# Sequence changes in a nanobody against a DUF427 domain protein

The most distinctive feature of this binding site is an exposed tryptophan on a loop of the target, with a second tryptophan nearby and a leucine-rich strand alongside. The target is a DUF427 domain-containing protein from an unclassified Rothia species. The binder is a nanobody, a single antibody domain that makes contact mainly through three loops, CDR1, CDR2 and CDR3. All structures and all effects on binding described here were computed; none was measured in an experiment.

Target sequence: MRRYTVRAVASGQEIARTSDALLIEGNFYFPSHDVISEALEPARLRTLCVWKGIARYQHVIVNGERISHGAWVYPLPLPWAWFVKGRVAFDVTQGIDVVQESTQTDINSRENRG

Starting nanobody sequence: QVQLVESGGGLVQAGDSLTLSCAASGRTSSIIMMGWFRQHPGKEREFVASISVSGSDTYYADSVKGRFTISRDDVKNMVYLQMNSLKPEDTAVYYCAAPALLRGSPPYEISMYWGQGTQVTVSS

A model of the two together, with the target as the first chain:
């Protein structure tokens, strides 16, 4: 089991935490219930992915830091991309880090040494 | 990983039928769904139809509902697109596509695989 957190680089403030991330085309997608909703502000920008559908962008707001268009979601993806619906991804090029904290391998190794 | 190869494209008259085939090879057990997209001249690819690996869930674009049928042969790892009542507006390059699971535990990793495409031309 791998746990991932999303943090604003400047403040260290946690934005999201999950053990149920999806990795799609190099981006981690977090279940919406694992994201701090107060950290997200809707934006007007939309982009099109040919196979996922229309991405809706959001600004990331934490500790007075505003990261413009730092997150996106597919609220109404194409039917075959159902697995991405409503999940939030973050733009790691804009002062946002996705950090791995633990793995199932590390946990299993400790248990086996007992 | 996964390789997809389309066949069955060609030139037909309006009102004709045509069947496209897609053969999947490689790590086919990792495929989540299979489907078809098409690309009209000068346009981006658009969704046409998809089918789950179980074959029980099918989805169609509104523009093809009632005319196109997607089906699957699990044993042969084949997907078929039966295209009936073809119109000039159906003229496009048709691509077989499949999202496949590269990592089956969290974080789940999914990659999209595409075929090379097959031309369908419908003359009036």
């Amino acid at each position: 089991m791998r746990r991932y957190t999303v943090r604003a680089v400047a403040s260290g403030q946690e934005i999201a935490r999950t053990s149920d991330a999806l990795l799609i085309e190099g981006n981690f997608y977090f279940p919406s219930h694992d994201v701090i909703s107060e950290a997200l502000e809707p934006a007007r920008l939309r982009t099109l992915c040919v196979w996922k559908g229309i991405a809706r962008y959001q600004h990331v707001i934490v500790n007075g830091e505003r990261i413009s268009h730092g997150a996106w979601v597919y609220p109404l993806p194409l039917p075959w991309a159902w697995f991405v619906k409503g999940r939030v991804a973050f733009d790691v090029t804009q002062g946002i880090d996705v950090v791995q904290e633990s793995t199932q391998t590390d946990i299993n190794s400790r248990e086996n040494r007992g | 990983q996964v390789q997809l190869v389309e066949s069955g494209g060609g030139l037909v008259q309006a009102g004709d039928s045509l069947t496209l085939s897609c053969a999947a090879s490689g790590r086919t057990s990792s495929i989540i769904m299979m489907g078809w997209f098409r690309q009209h001249p000068g346009k981006e690819r658009e969704f046409v139809a998809s089918i789950s690996v179980s074959g029980s869930d099918t989805y169609y674009a509104d523009s093809v509902k009632g005319r196109f049928t997607i089906s699957r042969d699990d044993v042969k790892n084949m997907v078929y697109l039966q295209m009936n009542s073809l119109k000039p507006e159906d003229t496009a390059v048709y691509y077989c596509a499949a999202p496949a699971l590269l990592r089956g535990s969290p974080p789940y990793e999914i990659s999209m695989y595409w075929g090379q495409g097959t031309q369908v031309t419908v003359s009036s």

Residues are numbered sequentially along each chain shown, not by an antibody scheme. The exposed tryptophan is the target's Trp80. In the starting model, the binder's Met33, Phe37, Ser50, Ala97, Pro99 and Met112 all lay against it. Farther along CDR3, Pro107 to Ile110 ran beside the target's strand residues Leu22 and Leu23, with backbone hydrogen bonds from Tyr108 and Ile110. Each trial below was compared with the parent sequence, the best design at that point.

## 1. Trial 1: Y59M

For Y59M, in CDR2, predicted binding to the target was steady, and the parent sequence was kept. Tyr59 had rested against the target's Pro79, and Met59 did the same. Both side chains are large enough to cover a proline, which probably explains the small effect. A contact between the binder's Pro107 and the target's Arg2 disappeared without visible cost.

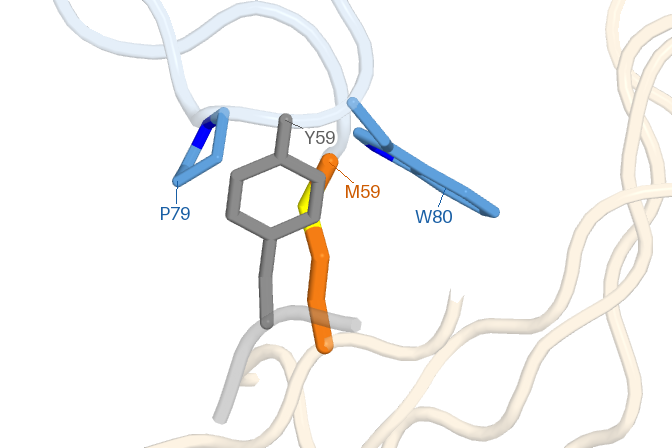
Close-up of Y59M, with the old side chain in gray, the new one in orange, and the target's Pro79 and Trp80 in blue. The close-ups each come from a single predicted structure, whose polar contacts are dashed; a bond that most other predictions lack is treated as absent in the text.

## 2. Trial 2: M34N and Y108R

With M34N in CDR1 and Y108R in CDR3, the binder was expected to bind far more tightly, and the pair entered the parent sequence. Met34 had made no steady contact with the target; Asn34 touched Trp80 only lightly. Tyr108 had lain against the target's Leu22. Arg108 kept the backbone hydrogen bonds with Ala21 and Leu23 and added a salt bridge with the target's Asp20, although it also came near the like-charged Arg87. The new pairing of opposite charges is a likely source of the gain, but the two changes were not separated.

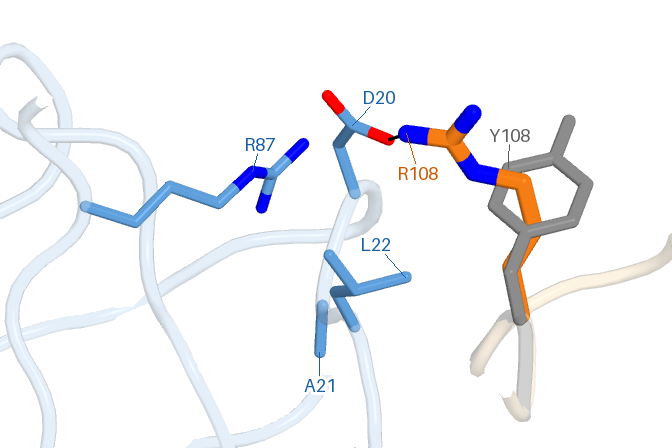
Close-up of Y108R, with the target's Asp20, Ala21, Leu22 and Arg87.

## 3. Trial 3: N34D and P107L

The short version for N34D in CDR1 with P107L in CDR3: likely much worse binding, so the parent sequence stood. Asp34 lost the light touch on Trp80. Pro107 had sat against the target's Tyr4, Ala21 and Phe28; Leu107 kept Tyr4 and Phe28, exchanged Ala21 for Leu23, and came with the loss of Arg108's backbone hydrogen bond to Ala21. The binder's Trp114 also left the target's Trp51. These losses may have outweighed new contacts from Pro106 and Ile110, but the pair leaves open which change did the harm.

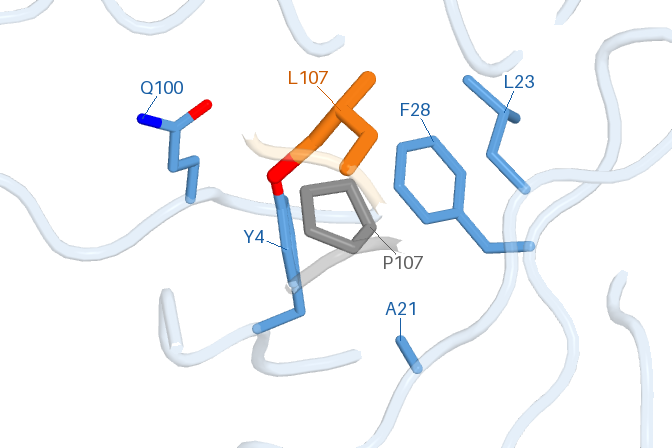
Close-up of P107L, with the target's Tyr4, Ala21, Leu23, Phe28 and Gln100.

## 4. Trial 4: I110M

The I110M variant, changed in CDR3, was set against the parent sequence, and its predicted binding to the target was inferior, so it was not kept. Ile110 had nestled against the target's Leu22 and Phe83 while its backbone hydrogen-bonded with Leu23. Met110 preserved every one of these contacts. The contacts therefore do not explain the drop; methionine's greater flexibility is one possible factor.

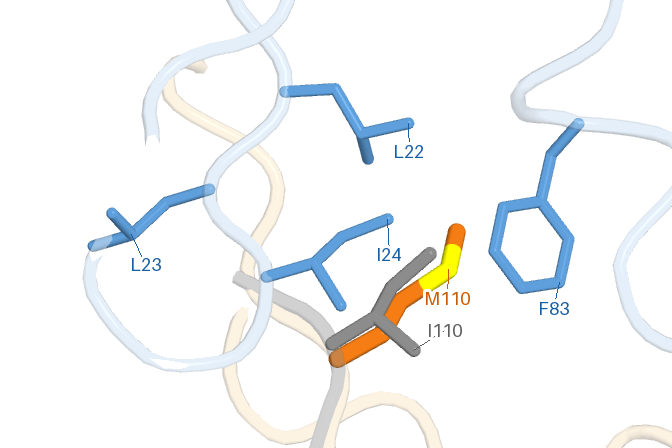
Close-up of I110M, with the target's Leu22, Leu23, Ile24 and Phe83.

## 5. Trial 5: E109D

For E109D, in CDR3, predicted binding to the target was far lower, and the parent sequence was retained. Glu109 had lain along the target's Leu23, and Asp109 still did. The negative charge was unchanged, but the side chain was one carbon shorter and the binder's modelled placement on the target shifted. Side-chain length may therefore have mattered here, though the single preserved contact does not show how.

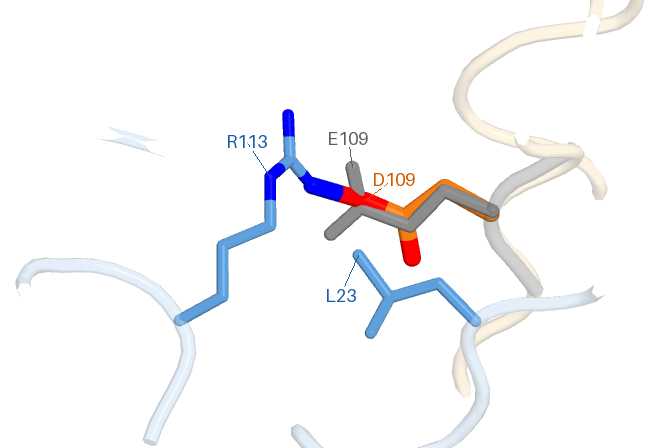
Close-up of E109D, with the target's Leu23 and Arg113.

## 6. Trial 6: G35R and P106I

With G35R in CDR1 and P106I in CDR3, the binder was expected to bind far less tightly, and neither change was kept. In the parent sequence, Gly35 lightly touched Trp80 and Pro106 rested against the target's Ser19. The variant had no reliably modelled placement, so its new contacts cannot be described. Replacing glycine with a long, charged side chain beside Trp80 may have caused crowding, but the contribution of each change is unknown.

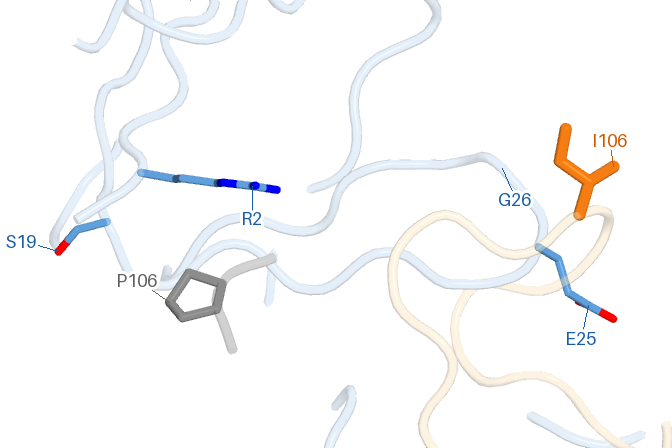
Close-up of P106I laid onto the earlier design's pose, with the target's Arg2, Ser19, Glu25 and Gly26.

## 7. Trial 7: P107T

The short version for P107T, in CDR3: likely much worse binding, and the parent sequence stayed in place. Pro107 had covered the target's Tyr4, Ala21 and Phe28. Thr107 held Tyr4 and Phe28 and reached Leu23 instead of Ala21. Arg108 lost its backbone hydrogen bond with Ala21 but gained a contact with Met1, while the binder's Trp114 lost Trp51. Threonine's polar hydroxyl probably suited this largely nonpolar patch poorly.

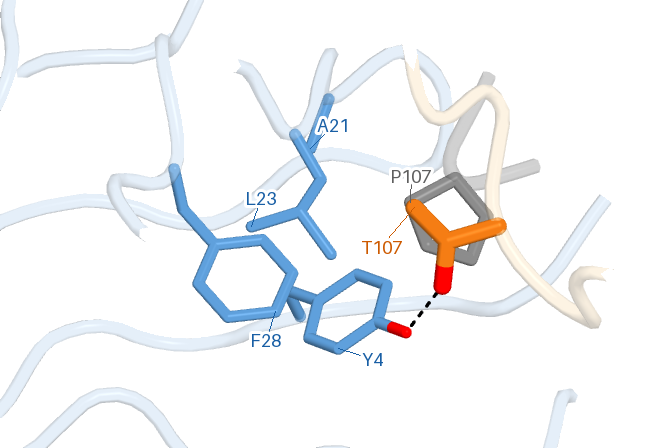
Close-up of P107T, with the target's Tyr4, Ala21, Leu23 and Phe28.

## 8. Trial 8: Y59T and M112W

The variant with Y59T in CDR2 and M112W in CDR3 was set against the parent sequence, and its predicted binding to the target was far inferior; it was set aside. Thr59 still met Pro79. Met112 had touched both Trp51 and Trp80, whereas Trp112 touched only Trp51. The binder's Ala97 and Pro99 also lost Trp80, although Phe47 gained it. The bulk of the new tryptophan may have disturbed packing around Trp80, but the paired change prevents a firm assignment.

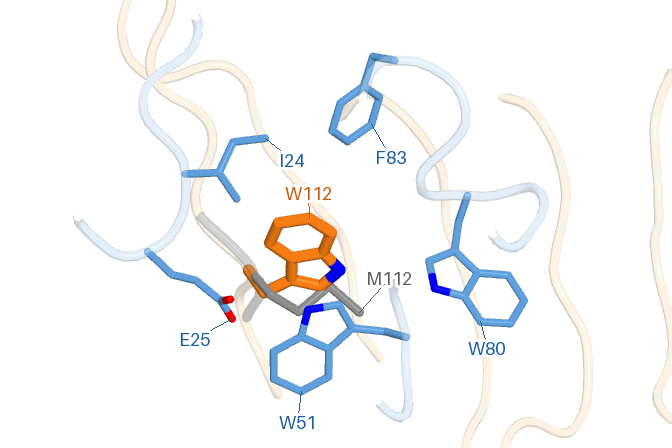
Close-up of M112W, with the target's Ile24, Glu25, Trp51, Trp80 and Phe83.

## 9. Trial 9: P107L

For P107L, now alone in CDR3, predicted binding to the target was far lower, and the parent sequence was unchanged. Leu107 kept all of Pro107's contacts, with Tyr4, Ala21 and Phe28, and added Leu23. Even so, Arg108 lost its backbone hydrogen bond with Ala21, and the binder's Trp114 lost Trp51. Leucine was thus enough to weaken the predicted interface without N34D. Its extra contact evidently did not compensate, perhaps because its bulk disturbed neighboring packing.

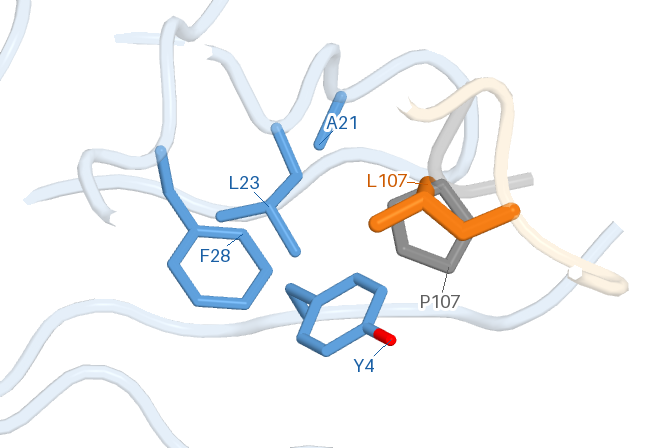
Close-up of P107L as a single change, with the target's Tyr4, Ala21, Leu23 and Phe28.

## 10. Trial 10: Y59A and P107V

With Y59A in CDR2 and P107V in CDR3, the binder was expected to bind more tightly, and both changes entered the parent sequence. Ala59 still contacted Pro79 despite its small size. Val107 kept Tyr4, Ala21 and Phe28 and added Leu23, just as leucine had. Arg108's backbone hydrogen bond with Ala21 was lost again, so that loss alone cannot separate good from bad variants here. Valine is nonpolar, unlike threonine, and smaller than leucine, which may suit the patch. The share owed to Y59A is unknown.

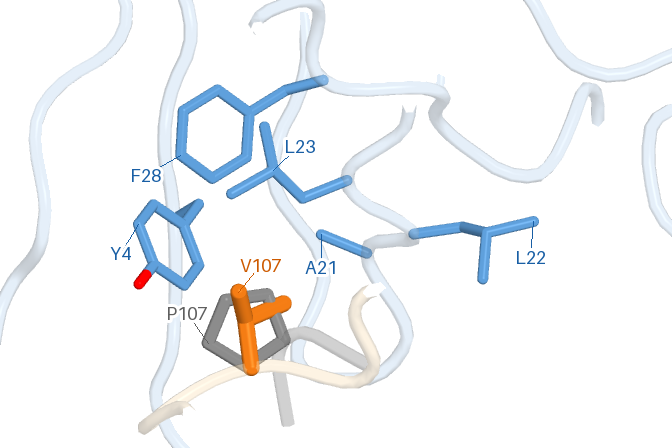
Close-up of P107V, with the target's Tyr4, Ala21, Leu22, Leu23 and Phe28.

## 11. Trial 11: P99I

The short version for P99I, in CDR3: likely much better binding, and Ile99 joined the parent sequence. Pro99 had rested against the target's Trp80 and Phe83. Ile99 kept both and extended to Trp51, placing a larger nonpolar side chain among three aromatic residues. That added hydrophobic contact is the likeliest reason for the gain. Nearby, Phe47 reached Pro79, Val107 reached Leu22, and Pro106 formed a backbone hydrogen bond with Arg2, while Ile110 lost Leu22.

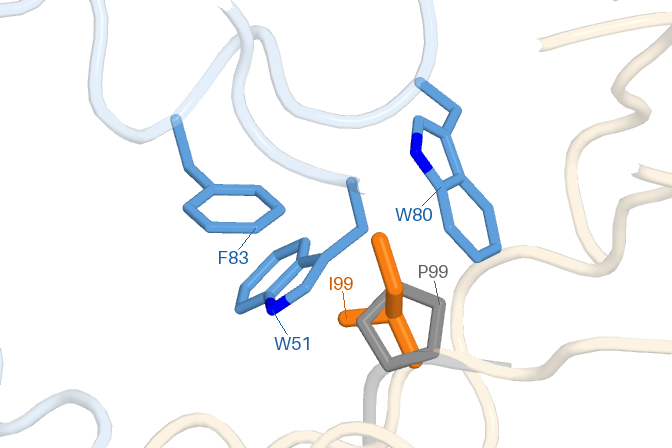
Close-up of P99I, with the target's Trp51, Trp80 and Phe83.

## 12. Trial 12: I99F and E109M

The variant with I99F and E109M, both in CDR3, was set against the parent sequence, and its predicted binding to the target was far inferior, so neither was kept. Phe99 still met Trp51, Trp80 and Phe83, and Met109 still met Leu23. The losses lay in the framework: Phe37 left Leu78, Phe47 left Pro79 and Trp114 left Trp51. The larger aromatic ring may have pushed this surrounding packing apart, but loss of Glu109's charge could also have contributed.

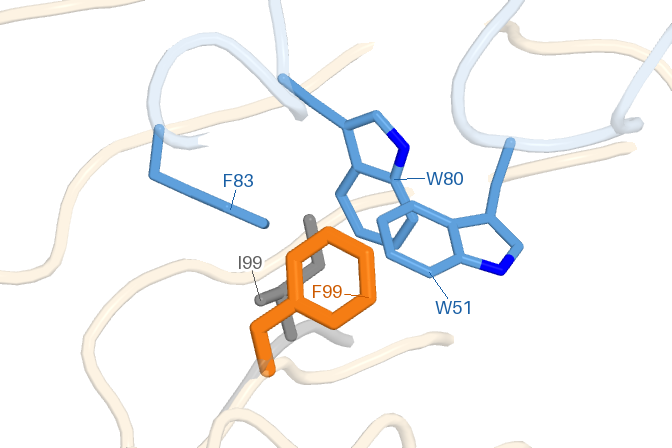
Close-up of I99F, with the target's Trp51, Trp80 and Phe83.

## 13. Trial 13: N34L and S105V

For N34L in CDR1 with S105V in CDR3, predicted binding to the target was steady, and the parent sequence remained. Leu34 touched Trp80 as lightly as Asn34 had. Ser105 had made no steady contact, while Val105 settled against the target's Arg2. A nonpolar side chain beside a charged one probably offered little benefit, though opposing effects from the two changes cannot be excluded.

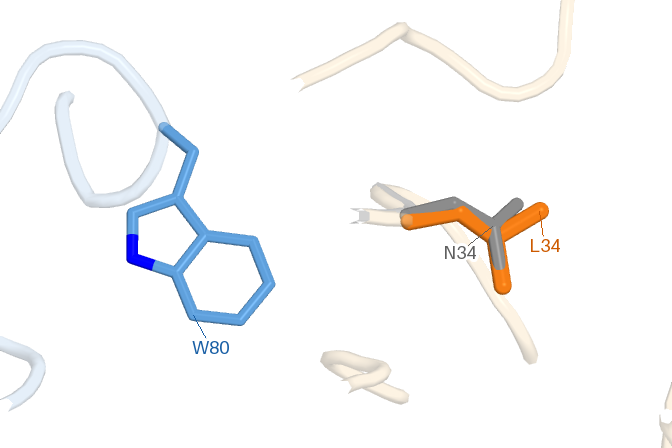
Close-up of N34L, with the target's Trp80.

## 14. Trial 14: A97G

With A97G, in CDR3, the binder was expected to bind about as tightly, and the parent sequence was kept. Ala97 had rested against Trp80; Gly97, with no side chain beyond hydrogen, made only a slight contact. The methyl group was apparently a minor part of the cover over this tryptophan, which several other binder residues also touched.

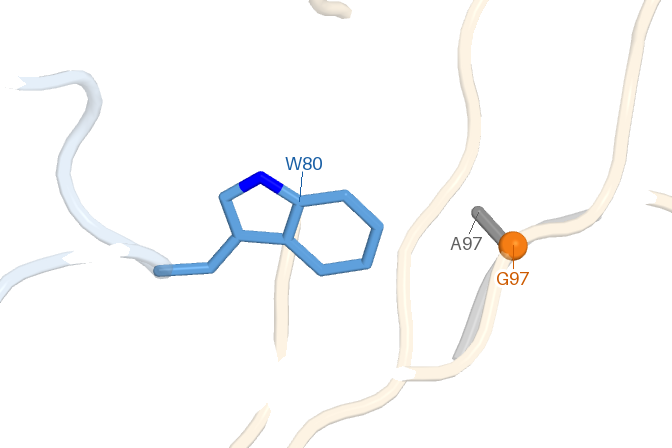
Close-up of A97G, with the target's Trp80.

## 15. Trial 15: P106A

The short version for P106A, in CDR3: likely little or no change in binding, and the parent sequence held. Pro106 had lain against the target's Arg2 and Gln100, with a backbone hydrogen bond to Arg2. Ala106 kept the hydrogen bond and the contact with Arg2 but lost Gln100. The retained backbone bond, which does not depend on the side chain, may account for the tolerance.

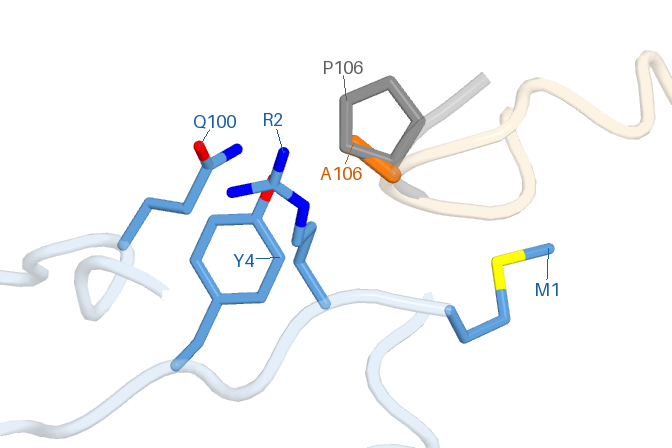
Close-up of P106A, with the target's Met1, Arg2, Tyr4 and Gln100.

## 16. Trial 16: G35K and S50D

The variant with G35K in CDR1 and S50D in CDR2 was set against the parent sequence, and its predicted binding to the target was far inferior; both changes were dropped. Gly35 had touched Trp80 lightly and Ser50 had rested against it. No trustworthy placement was modelled for the variant, so its contacts are unknown. Two charged side chains replacing small, uncharged ones near an aromatic surface may have been unfavorable, but their effects cannot be separated.

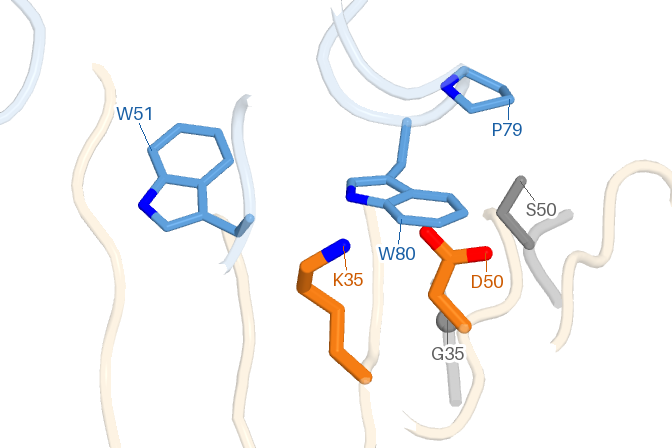
Close-up of S50D and G35K, with the target's Trp51, Pro79 and Trp80.

## 17. Trial 17: I32V and G35S

For I32V and G35S, both in CDR1, predicted binding to the target was far lower, and the parent sequence was unchanged. Val32 lost Ile32's faint contact with Phe83. Ser35 met Trp80 more fully than Gly35 had, and Ile110 regained Leu22, but Phe37 lost Leu78. These modest shifts do not readily explain so large a drop. Added bulk at position 35 is one possible cause, although I32V may have contributed.

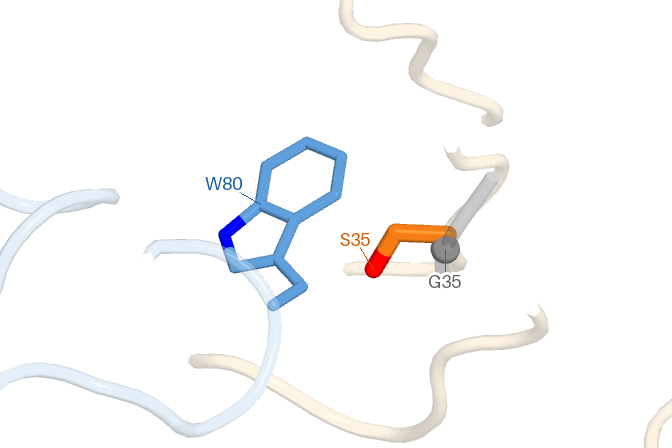
Close-up of G35S, with the target's Trp80.

## 18. Trial 18: I99Y and V107M

With I99Y and V107M, both in CDR3, the binder was expected to bind far less tightly, and neither was kept. Tyr99 held Trp51, Trp80 and Phe83 and even gained a hydrogen bond to Trp80. Met107 kept Tyr4, Leu23 and Phe28 but lost Ala21 and Leu22. Elsewhere, Phe37 lost Leu78, Ile110 lost Ile24, and Pro106 lost its backbone hydrogen bond with Arg2. The new hydrogen bond evidently did not offset the wider losses, which cannot be assigned to one change.

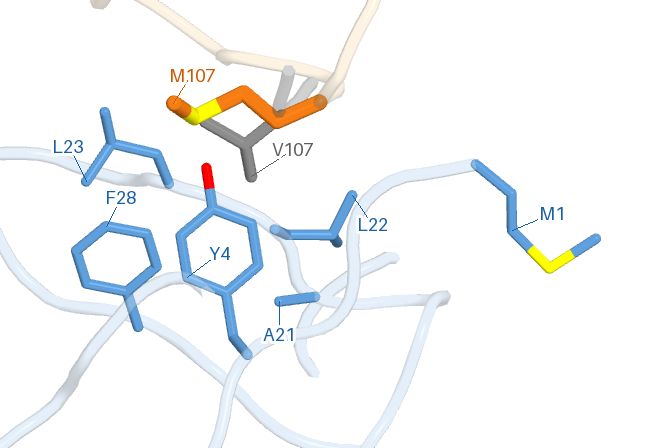
Close-up of V107M, with the target's Met1, Tyr4, Ala21, Leu22, Leu23 and Phe28.

## 19. Trial 19: I99R and R108F

The short version for I99R and R108F, both in CDR3: likely much worse binding, so the parent sequence stood. Ile99 had filled the space by Trp51, Trp80 and Phe83. Arg108 had paired with Asp20, touched Met1 and Leu22, and hydrogen-bonded through its backbone with Leu23. The variant's placement could not be modelled reliably. Arg99 put a charge where a nonpolar side chain had been, and Phe108 could not form the salt bridge; either may have hurt.

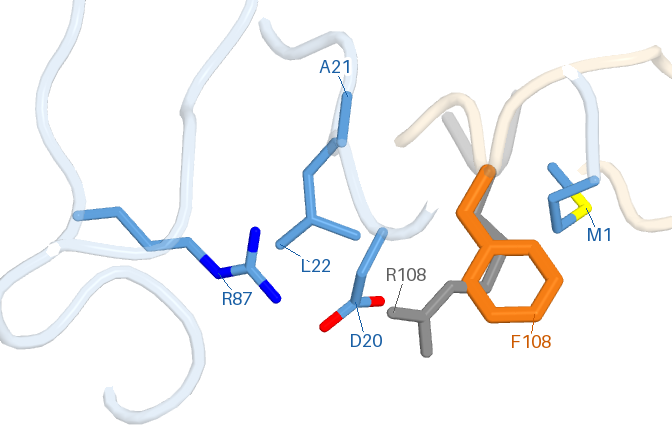
Close-up of R108F, with the target's Met1, Asp20, Ala21, Leu22 and Arg87.

## The best design

The best design was the parent sequence from Trial 11, carrying M34N, Y59A, P99I, P107V and Y108R. Its predicted binding was far better than that of the starting nanobody, and its interface was modelled with confidence.

Final nanobody sequence: QVQLVESGGGLVQAGDSLTLSCAASGRTSSIIMNGWFRQHPGKEREFVASISVSGSDTAYADSVKGRFTISRDDVKNMVYLQMNSLKPEDTAVYYCAAIALLRGSPVREISMYWGQGTQVTVSS

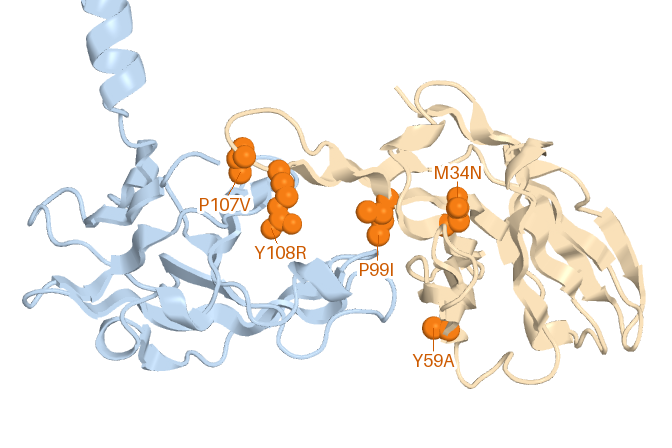
The whole final complex, with the target in pale blue, the binder in pale orange, and the side chains that differ from the start as orange spheres.

## What this target wants from a binder

The predictions favor a nonpolar cover over the target's Trp80, Trp51 and Phe83. Position 99 is central: isoleucine clearly improved on proline when changed alone. Phenylalanine, tyrosine and arginine there all accompanied large predicted losses, but always alongside a second change. Met112 also bridges the two tryptophans, and replacing it with tryptophan coincided with a large loss, again in a pair.

Position 107 faces Tyr4, Ala21, Leu22, Leu23 and Phe28, and the predictions favor a compact nonpolar side chain. Valine appeared in an improved pair, whereas leucine and threonine were each much worse alone. Methionine also appeared in a much worse pair. More contacts did not guarantee a better prediction, as leucine showed.

At position 108, arginine is favored for its salt bridge with Asp20, although its benefit was never isolated. Neighboring Glu109 should stay: shortening it to aspartate was strongly unfavorable even with the charge preserved. Ile110 is also preferred over methionine.

Around Trp80, the safest reading is to keep Gly35 and Ser50 small and uncharged. Every change at Gly35 came with a large predicted loss, though never alone, and S50D was tested only with G35K. Positions 59, 97 and 106 look more forgiving: Y59M, A97G and P106A each had little predicted effect. Position 34 also seems tolerant of asparagine or leucine, with the evidence again coming from pairs.

In short, the predictions favor nonpolar contact at the tryptophans, a compact nonpolar residue at 107, and a positive charge facing Asp20. They disfavor added bulk or charge where the fit is already close.